Student: The target is an acylphosphatase from Saprolegniaceae: MVLLPSGAAVSVIRSHRLLYPETMVVVHAKATGNVQQVMFRQTIIRAMTKRGITGGATNLKTPARDTVEMTLDGDAATIQTFLDALRTTQPLNSWGARVDALVVLPTGRAVQEHQVTTTNVDERNWNPNVEFYI

The starting binder is: SEEEAQKIIKKVIKKLLKKLKKRIKKKYGKKIAKEVFDRVESDIEDLANMLIRTKTPPESYPKGEFYVGEEFIKRAEKIFEKEYKKWKKENQ

Here is the predicted structure of the unmutated complex.
């Protein structure tokens, strides 16, 4: 049931958002790469805020200190686009944060259980000179 | 280069954390130190990174001149102690 893009269909497509509300989901994932001690958590959480995603991120110690767990709460299509951007933007910031692999997980912690969240990111110890590329 | 600086900073953070862990373990014992430190380690790593990058000029990186150890220990122990108080209430 895909609407065709035409003048009348364009009007119907815009009204379509009113008939088919955003699909809100919670996604758990882990990112492996150069993602610890390079402002990665802060970078991705600020990027989530810009996109209207509520989320959190936590540095994992095991199996190695190269992995960050994340929780994303928001519009499914927006989250999917964001995760694709995490995989393809290299580096993510001026400190060389980089995702080498990103895996969706079936379960994870709630947003408020994370170390850095969309609620607390501005209270973190920042280096003010970091530049964000996402 | 930024890559060389990052490697040096990570080594310095590891040394700072090792010193902090020894102090905390001596004061609180191995079990309490581990449990509480696991909760705040990332916050303490962020503190170390921020202090190094904001208070150490880049020219000093190759010379290994990092003048943040006393301030780091002081502020990191405050972070630990605040979380220890929460841990203590949870285990009453």
């Amino acid at each position: 049931m895909v609407l065709l893009p035409s003048g009348a269909a364009v009007s119907v497509i815009r009204s379509h958002r009113l008939l088919y509300p955003e699909t809100m989901v919670v996604v758990h994932a882990k990112a492996t790469g150069n993602v610890q001690q390079v402002m990665f958590r802060q970078t991705i959480i600020r990027a989530m805020t810009k996109r209207g995603i509520t989320g959190g991120a936590t540095n994992l110690k095991t199996p190695a200190r190269d992995t960050v767990e994340m929780t994303l709460d928001g519009d499914a299509a927006t989250i999917q686009t964001f995760l694709d951007a995490l995989r393809t933007t290299q580096p993510l910031n001026s400190w060389g944060a980089r995702v080498d692999a990103l895996v969706v997980l079936p379960t994870g912690r709630a947003v408020q259980e994370h170390q850095v969240t969309t609620t607390n990111v501005d209270e973190r110890n920042w280096n003010p000179n970091v530049e964000f590329y996402i | 280069s930024e890559e060389e600086a990052q490697k040096i900073i990570k080594k310095v953070i590891k040394k700072l954390l090792k010193k902090l862990k020894k102090r905390i373990k001596k004061k609180y014992g191995k079990k309490i130190a581990k449990e509480v430190f696991d909760r705040v380690e990332s916050d303490i790593e962020d503190l170390a990174n921020m202090l190094i990058r904001t208070k150490t000029p880049p020219e000093s990186y190759p010379k290994g001149e990092f003048y943040v150890g006393e301030e780091f220990i002081k502020r990191a122990e405050k972070i630990f102690e605040k979380e220890y108080k929460k841990w203590k209430k949870e285990n009453q």

How does it sit?

Tutor: Mostly on its second helix, where Asp38, Glu41, Asp43, Glu45 and Asp46 form salt bridges along the target's Lys61, Arg65, Arg124 and Arg41. Its first helix meets the target's Asn34, Gln37, Val38 and Trp95. All structures and outcomes here are computed, not measured.

Student: The binder's Ser42 hydrogen-bonds to target Gln115, and Asp43 pairs with target Arg124. Does Ser42Asn/Asp43Gln enhance predicted binding?

Tutor: No, it is diminished, and no reliable pose emerges. Losing a charge may matter, but the two substitutions cannot be separated.

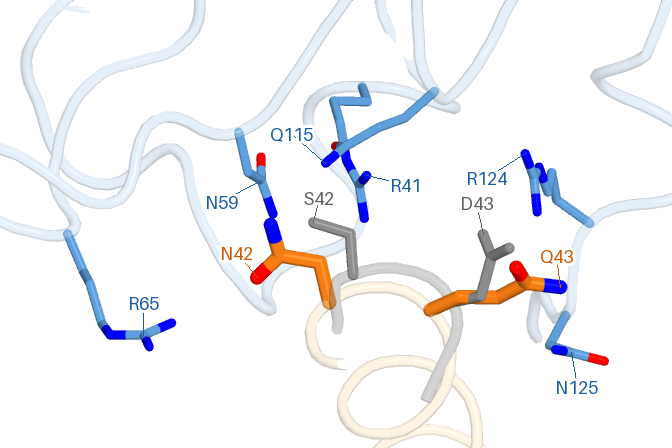
Ser42Asn/Asp43Gln near target Arg41, Gln115 and Arg124, with old side chains gray, new ones orange and target residues blue. Only one of the repeated predictions is pictured each time, with dashes for its possible hydrogen bonds; only those that persist from model to model count as bonds in the text.

Student: Glu45 pairs with target Arg65. Does Glu45Lys reduce predicted affinity?

Tutor: Yes, it seems to decrease, and the binder's placement becomes uncertain. Lysine probably turns attraction to the arginine into repulsion.

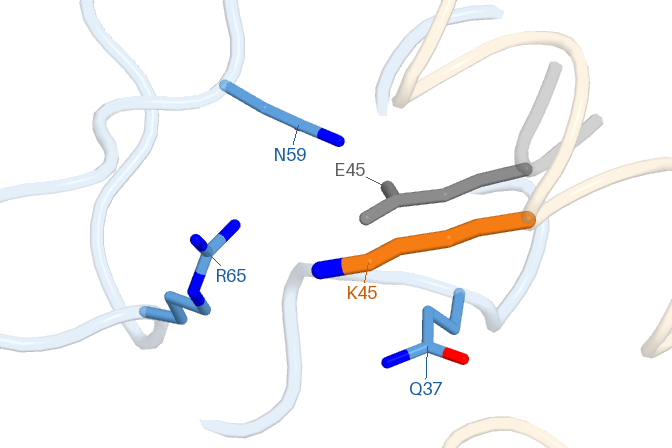
Glu45Lys with target Gln37, Asn59 and Arg65.

Student: Ile13 only grazes target Gln37. Summarise the predicted consequence of Ile13Leu.

Tutor: Essentially unaltered binding. Leucine is just as marginal a contact, though Ser42 loses its hydrogen bond. We keep the starting design as the parent sequence.

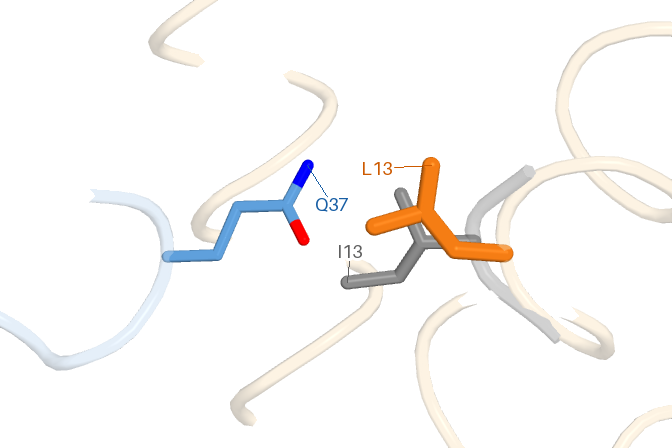
Ile13Leu beside target Gln37.

Student: Back at Ser42, which bonds to target Gln115, does Ser42Asp enhance modelled binding?

Tutor: Yes, and this mutant becomes the parent sequence. Aspartate lies against target Asn59 and Gln115 and hydrogen-bonds to both, although Asp38 loses its salt bridge. A carboxylate probably suits these polar, positively charged surroundings.

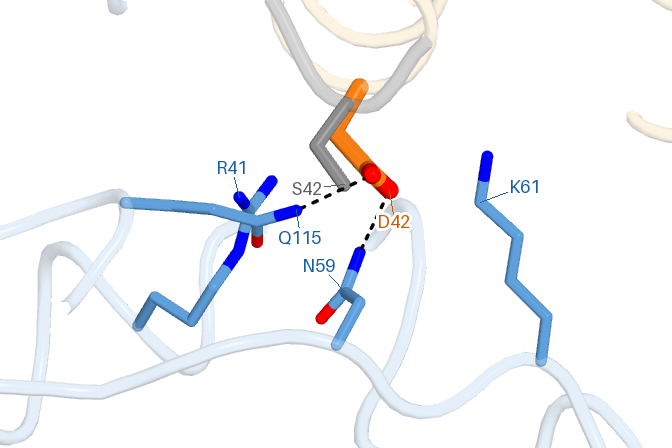
Ser42Asp among target Arg41, Asn59, Lys61 and Gln115.

Student: Glu41 bridges target Lys61 and Arg65. Does Glu41Tyr lower the expected affinity?

Tutor: Yes, it seems to fall. Tyrosine rests on Arg65, and Asp38 regains target Lys61, but that apparently cannot replace the glutamate's charge pairing.

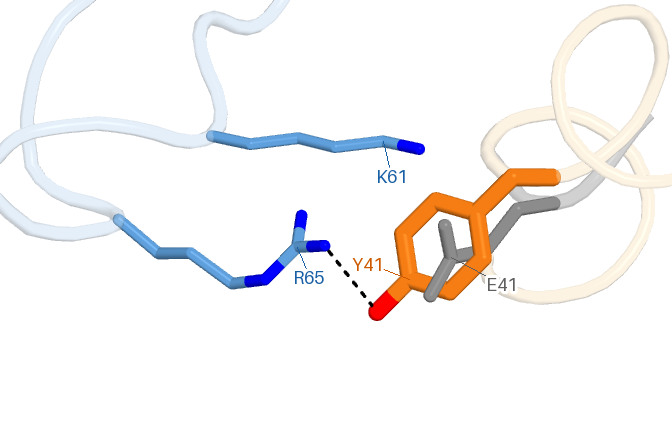
Glu41Tyr with target Lys61 and Arg65.

Student: Gln6 touches target Val38 and hydrogen-bonds to the target's Asn34 and Trp95 backbone. What is predicted for Gln6Trp?

Tutor: Reduced binding, with no dependable pose. The large ring probably cannot reproduce glutamine's polar fit.

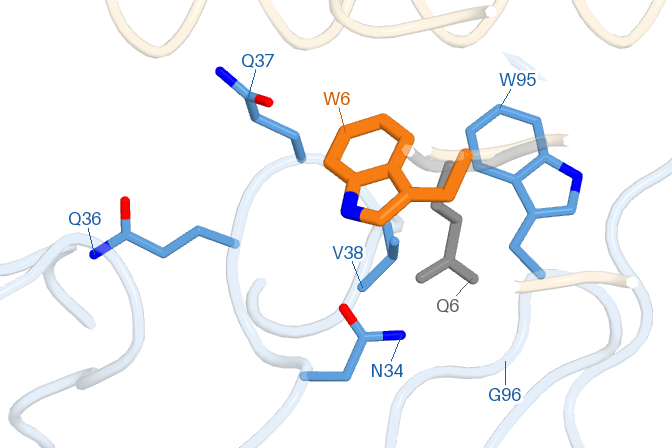
Gln6Trp near target Asn34, Val38 and Trp95.

Student: Arg53 lies against target Trp95. Is computed binding enhanced by Arg53Met?

Tutor: No, diminished. Methionine still contacts Trp95 and adds target Asn127, while the binder's Glu2 slips off Trp95. An aromatic ring may prefer arginine's flat, positive tip, though the contacts do not establish that.

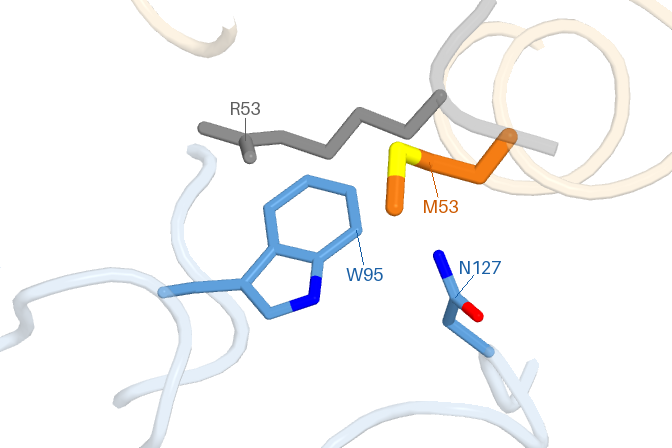
Arg53Met with target Trp95 and Asn127.

Student: Gln6 reaches target Asn34, Val38 and Trp95. Does Gln6Asn reduce predicted affinity?

Tutor: Yes, it seems to drop. Asparagine keeps the amide but is a carbon shorter and hardly reaches those partners. Together with the tryptophan mutant, this suggests that both length and chemistry count.

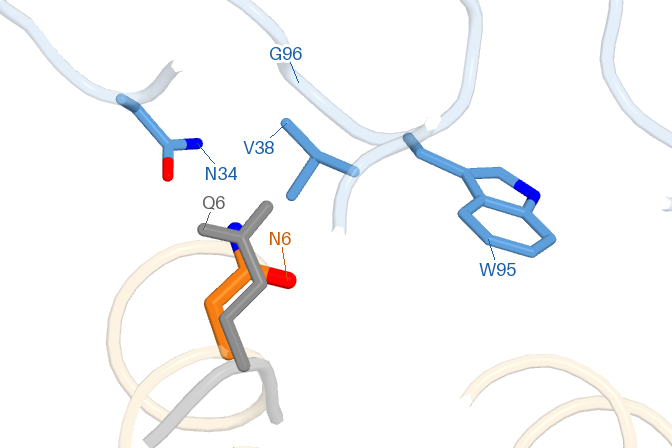
Gln6Asn near target Asn34, Val38 and Trp95.

Student: Lys10 rests on target Gln37, and Met50 on target Asn127. Summarise the predicted effect of Lys10Arg/Met50Ser.

Tutor: Enhanced binding, so both substitutions enter the parent sequence. Arg10 hydrogen-bonds to the target's Asn34 and Gln36 backbone, Ser50 only brushes target Trp126 and Asn127, and Asp42 gains a salt bridge to target Arg65. Arginine's extra hydrogen-bond donors or serine's smaller size could help, but neither is isolated.

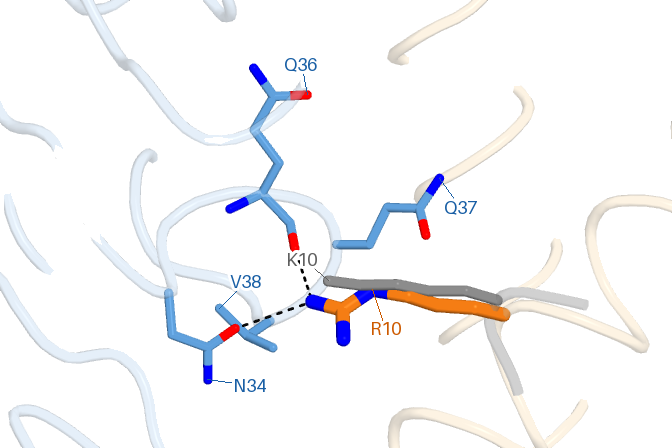
Lys10Arg with target Asn34, Gln36, Gln37 and Val38.

Student: Asp42 now engages target Asn59, Gln115 and Arg65, while Arg53 sits on target Trp95. Does Asp42His/Arg53Leu enhance predicted binding?

Tutor: No, it is greatly diminished, and no convincing pose remains. The mutant gives up both a favorable carboxylate and the arginine, so either loss could contribute.

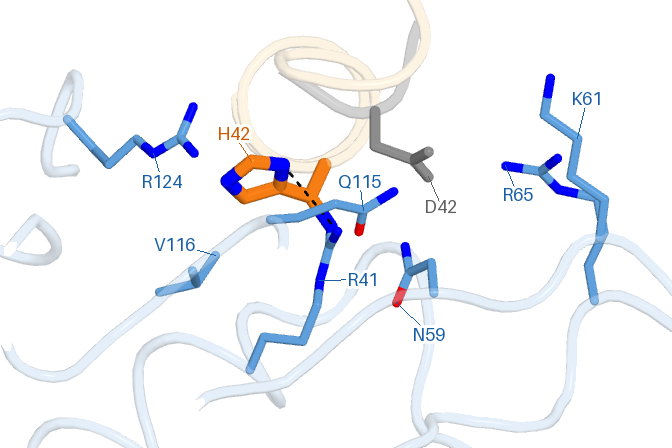
Asp42His among target Arg41, Asn59, Arg65, Gln115 and Arg124.

Student: Asp43 forms a salt bridge with target Arg124. Does Asp43Glu reduce modelled affinity?

Tutor: No, it seems steady, and the parent sequence stays. Glutamate lies against Arg124 without the bridge. Asp42 trades the target's Arg65 and Gln115 for its Arg41 and Arg124, and Asp46 also pairs with Arg124. These exchanges may cancel out.

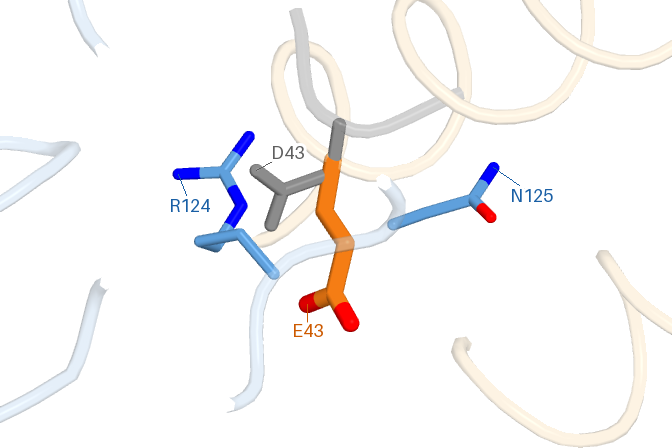
Asp43Glu with target Arg124 and Asn125.

Student: Asn49 hydrogen-bonds to the backbone of target Gln37 and touches target Trp95. What is the predicted consequence of Asn49Ala?

Tutor: Greatly enhanced binding, and Ala49 joins the parent sequence. Alanine scarcely touches either residue, but the binder's Ile13 and Glu45 now settle against Gln37. Removing bulk probably allows a closer fit that is worth more than the hydrogen bond.

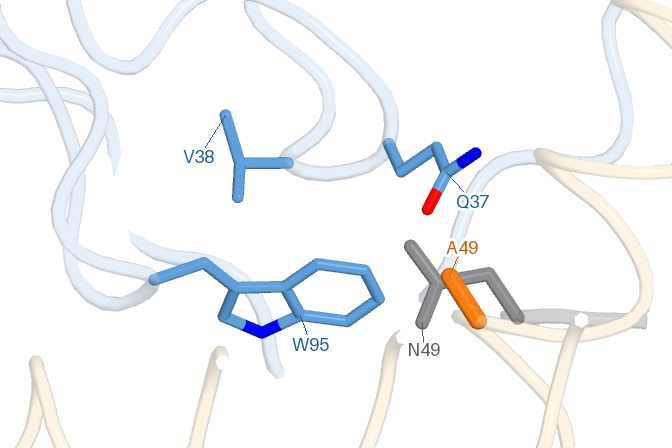
Asn49Ala with target Gln37, Val38 and Trp95.

Student: Asp43 still pairs with target Arg124, and Arg53 contacts target Trp95. Is computed binding enhanced by Asp43Val/Arg53Tyr?

Tutor: No, it is sharply diminished. The binder shifts, with Val43 making a backbone hydrogen bond to target Asn125 and Tyr53 lying on Trp95. Asp42 swaps the target's Asn59 and Arg65 for its Arg41. Either lost charge might be responsible.

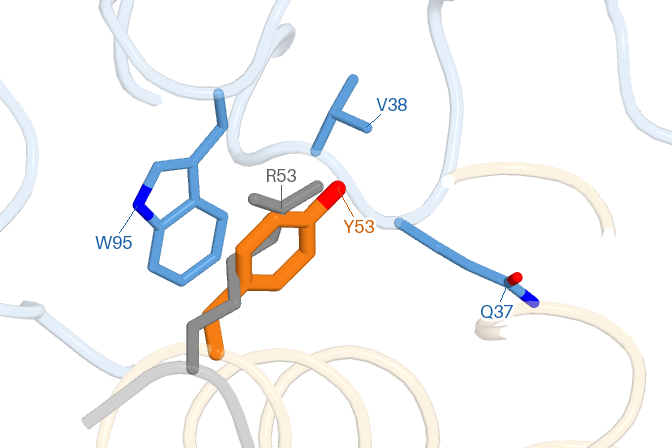
Arg53Tyr near target Gln37, Val38 and Trp95.

Student: With Ala49 present and Asp43 bridging target Arg124, does Asp43Glu reduce predicted affinity?

Tutor: No, it seems to increase, and Glu43 is carried forward. It again rests on Arg124. Asp38 and Glu41 gain salt bridges to target Lys61 and Arg65 respectively, while Asp42 leaves the target's Asn59 and Arg65 to lie against its Arg41. This substitution was neutral earlier, so its value may depend on the fit that Ala49 allows.

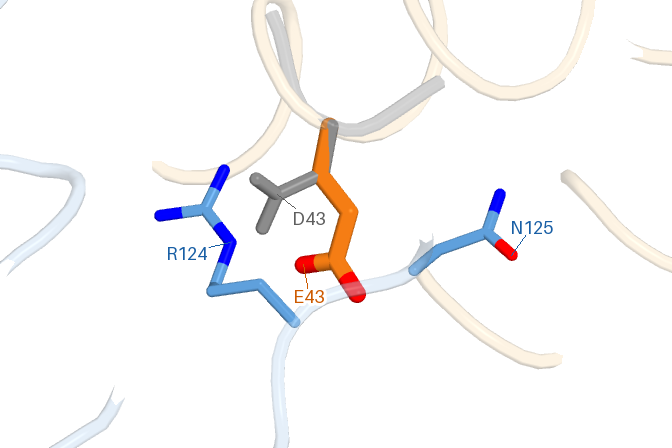
Asp43Glu beside target Arg124 and Asn125.

Student: Glu45 touches target Gln37 and pairs with target Arg65, while Arg75, in the binder's third helix, skims target Asn125. Summarise the prediction for Glu45Ser/Arg75Asn.

Tutor: Greatly reduced binding. Ser45 keeps Gln37 but loses the salt bridge, and Asn75 makes no lasting contact. The missing bridge is a plausible cause, consistent with Glu45Lys, but Asn75 may contribute too.

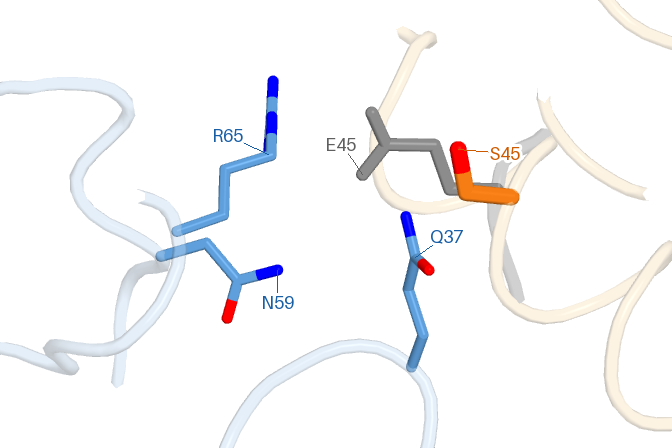
Glu45Ser with target Gln37, Asn59 and Arg65.

Student: Ser50 now hydrogen-bonds to target Asn127. Does Ser50Leu enhance predicted binding?

Tutor: No, it is strongly diminished. Leucine presses against target Trp95 and Asn127 but cannot make that hydrogen bond. A small polar residue seems to fit best, which agrees with the earlier gain when serine replaced methionine alongside Lys10Arg.

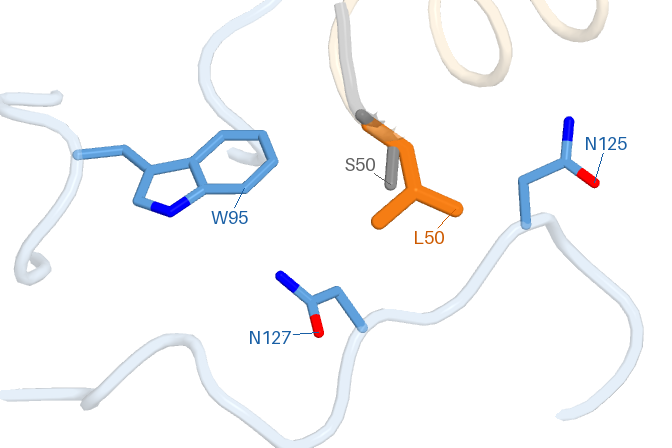
Ser50Leu with target Trp95, Asn125 and Asn127.

Student: Ile13 now rests on target Gln37. Does Ile13Ser reduce the expected affinity?

Tutor: No, it seems steady, so isoleucine stays. Serine hydrogen-bonds to Gln37, perhaps making up for the lost packing. As with leucine, the position appears tolerant.

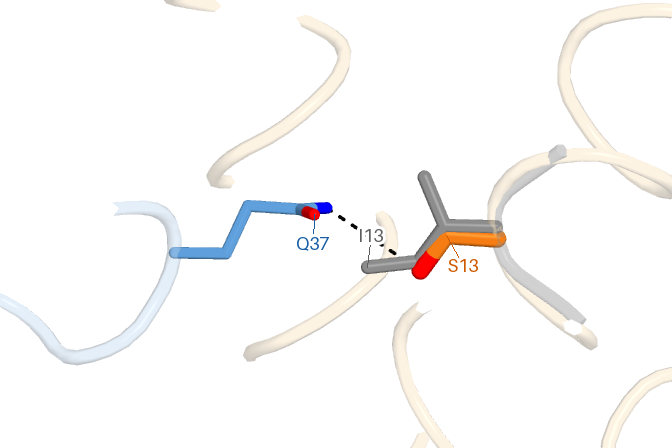
Ile13Ser beside target Gln37.

Student: Which design comes out best overall?

Tutor: The one carrying Lys10Arg/Ser42Asp/Asp43Glu/Asn49Ala/Met50Ser. It is predicted to bind far better than the starting design, with a confidently modelled interface.

Its sequence is: SEEEAQKIIRKVIKKLLKKLKKRIKKKYGKKIAKEVFDRVEDEIEDLAASLIRTKTPPESYPKGEFYVGEEFIKRAEKIFEKEYKKWKKENQ

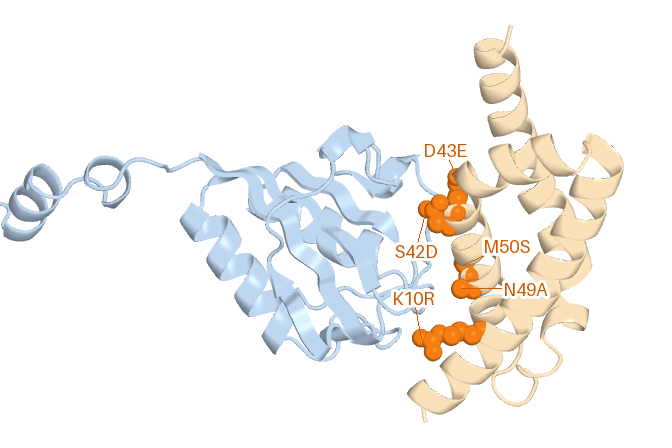
The final complex, with the target pale blue, the binder pale orange and side chains that differ from the start as orange spheres.

Student: So what does this target want from a binder?

Tutor: The predictions favor an acidic face on the second helix. In the final model, Asp38 and Glu41 pair with target Lys61, Glu41 and Glu45 with target Arg65, and Asp42 and Asp46 with target Arg41. Asp42 also bridges to target Arg124, against which Glu43 rests.

Further along, they favor a small Ala49 against target Gln37, a small polar Ser50 bonding to target Asn127, and Arg53 on target Trp95. On the first helix, they favor glutamine at 6, by target Val38, and are compatible with arginine at 10, bonding to target Asn34. Position 13 accepts either hydrophobic or small polar side chains.

They disfavor removing or reversing the acidic charges, shortening or enlarging Gln6, replacing Arg53 with an uncharged residue, and putting asparagine at 49 or leucine at 50.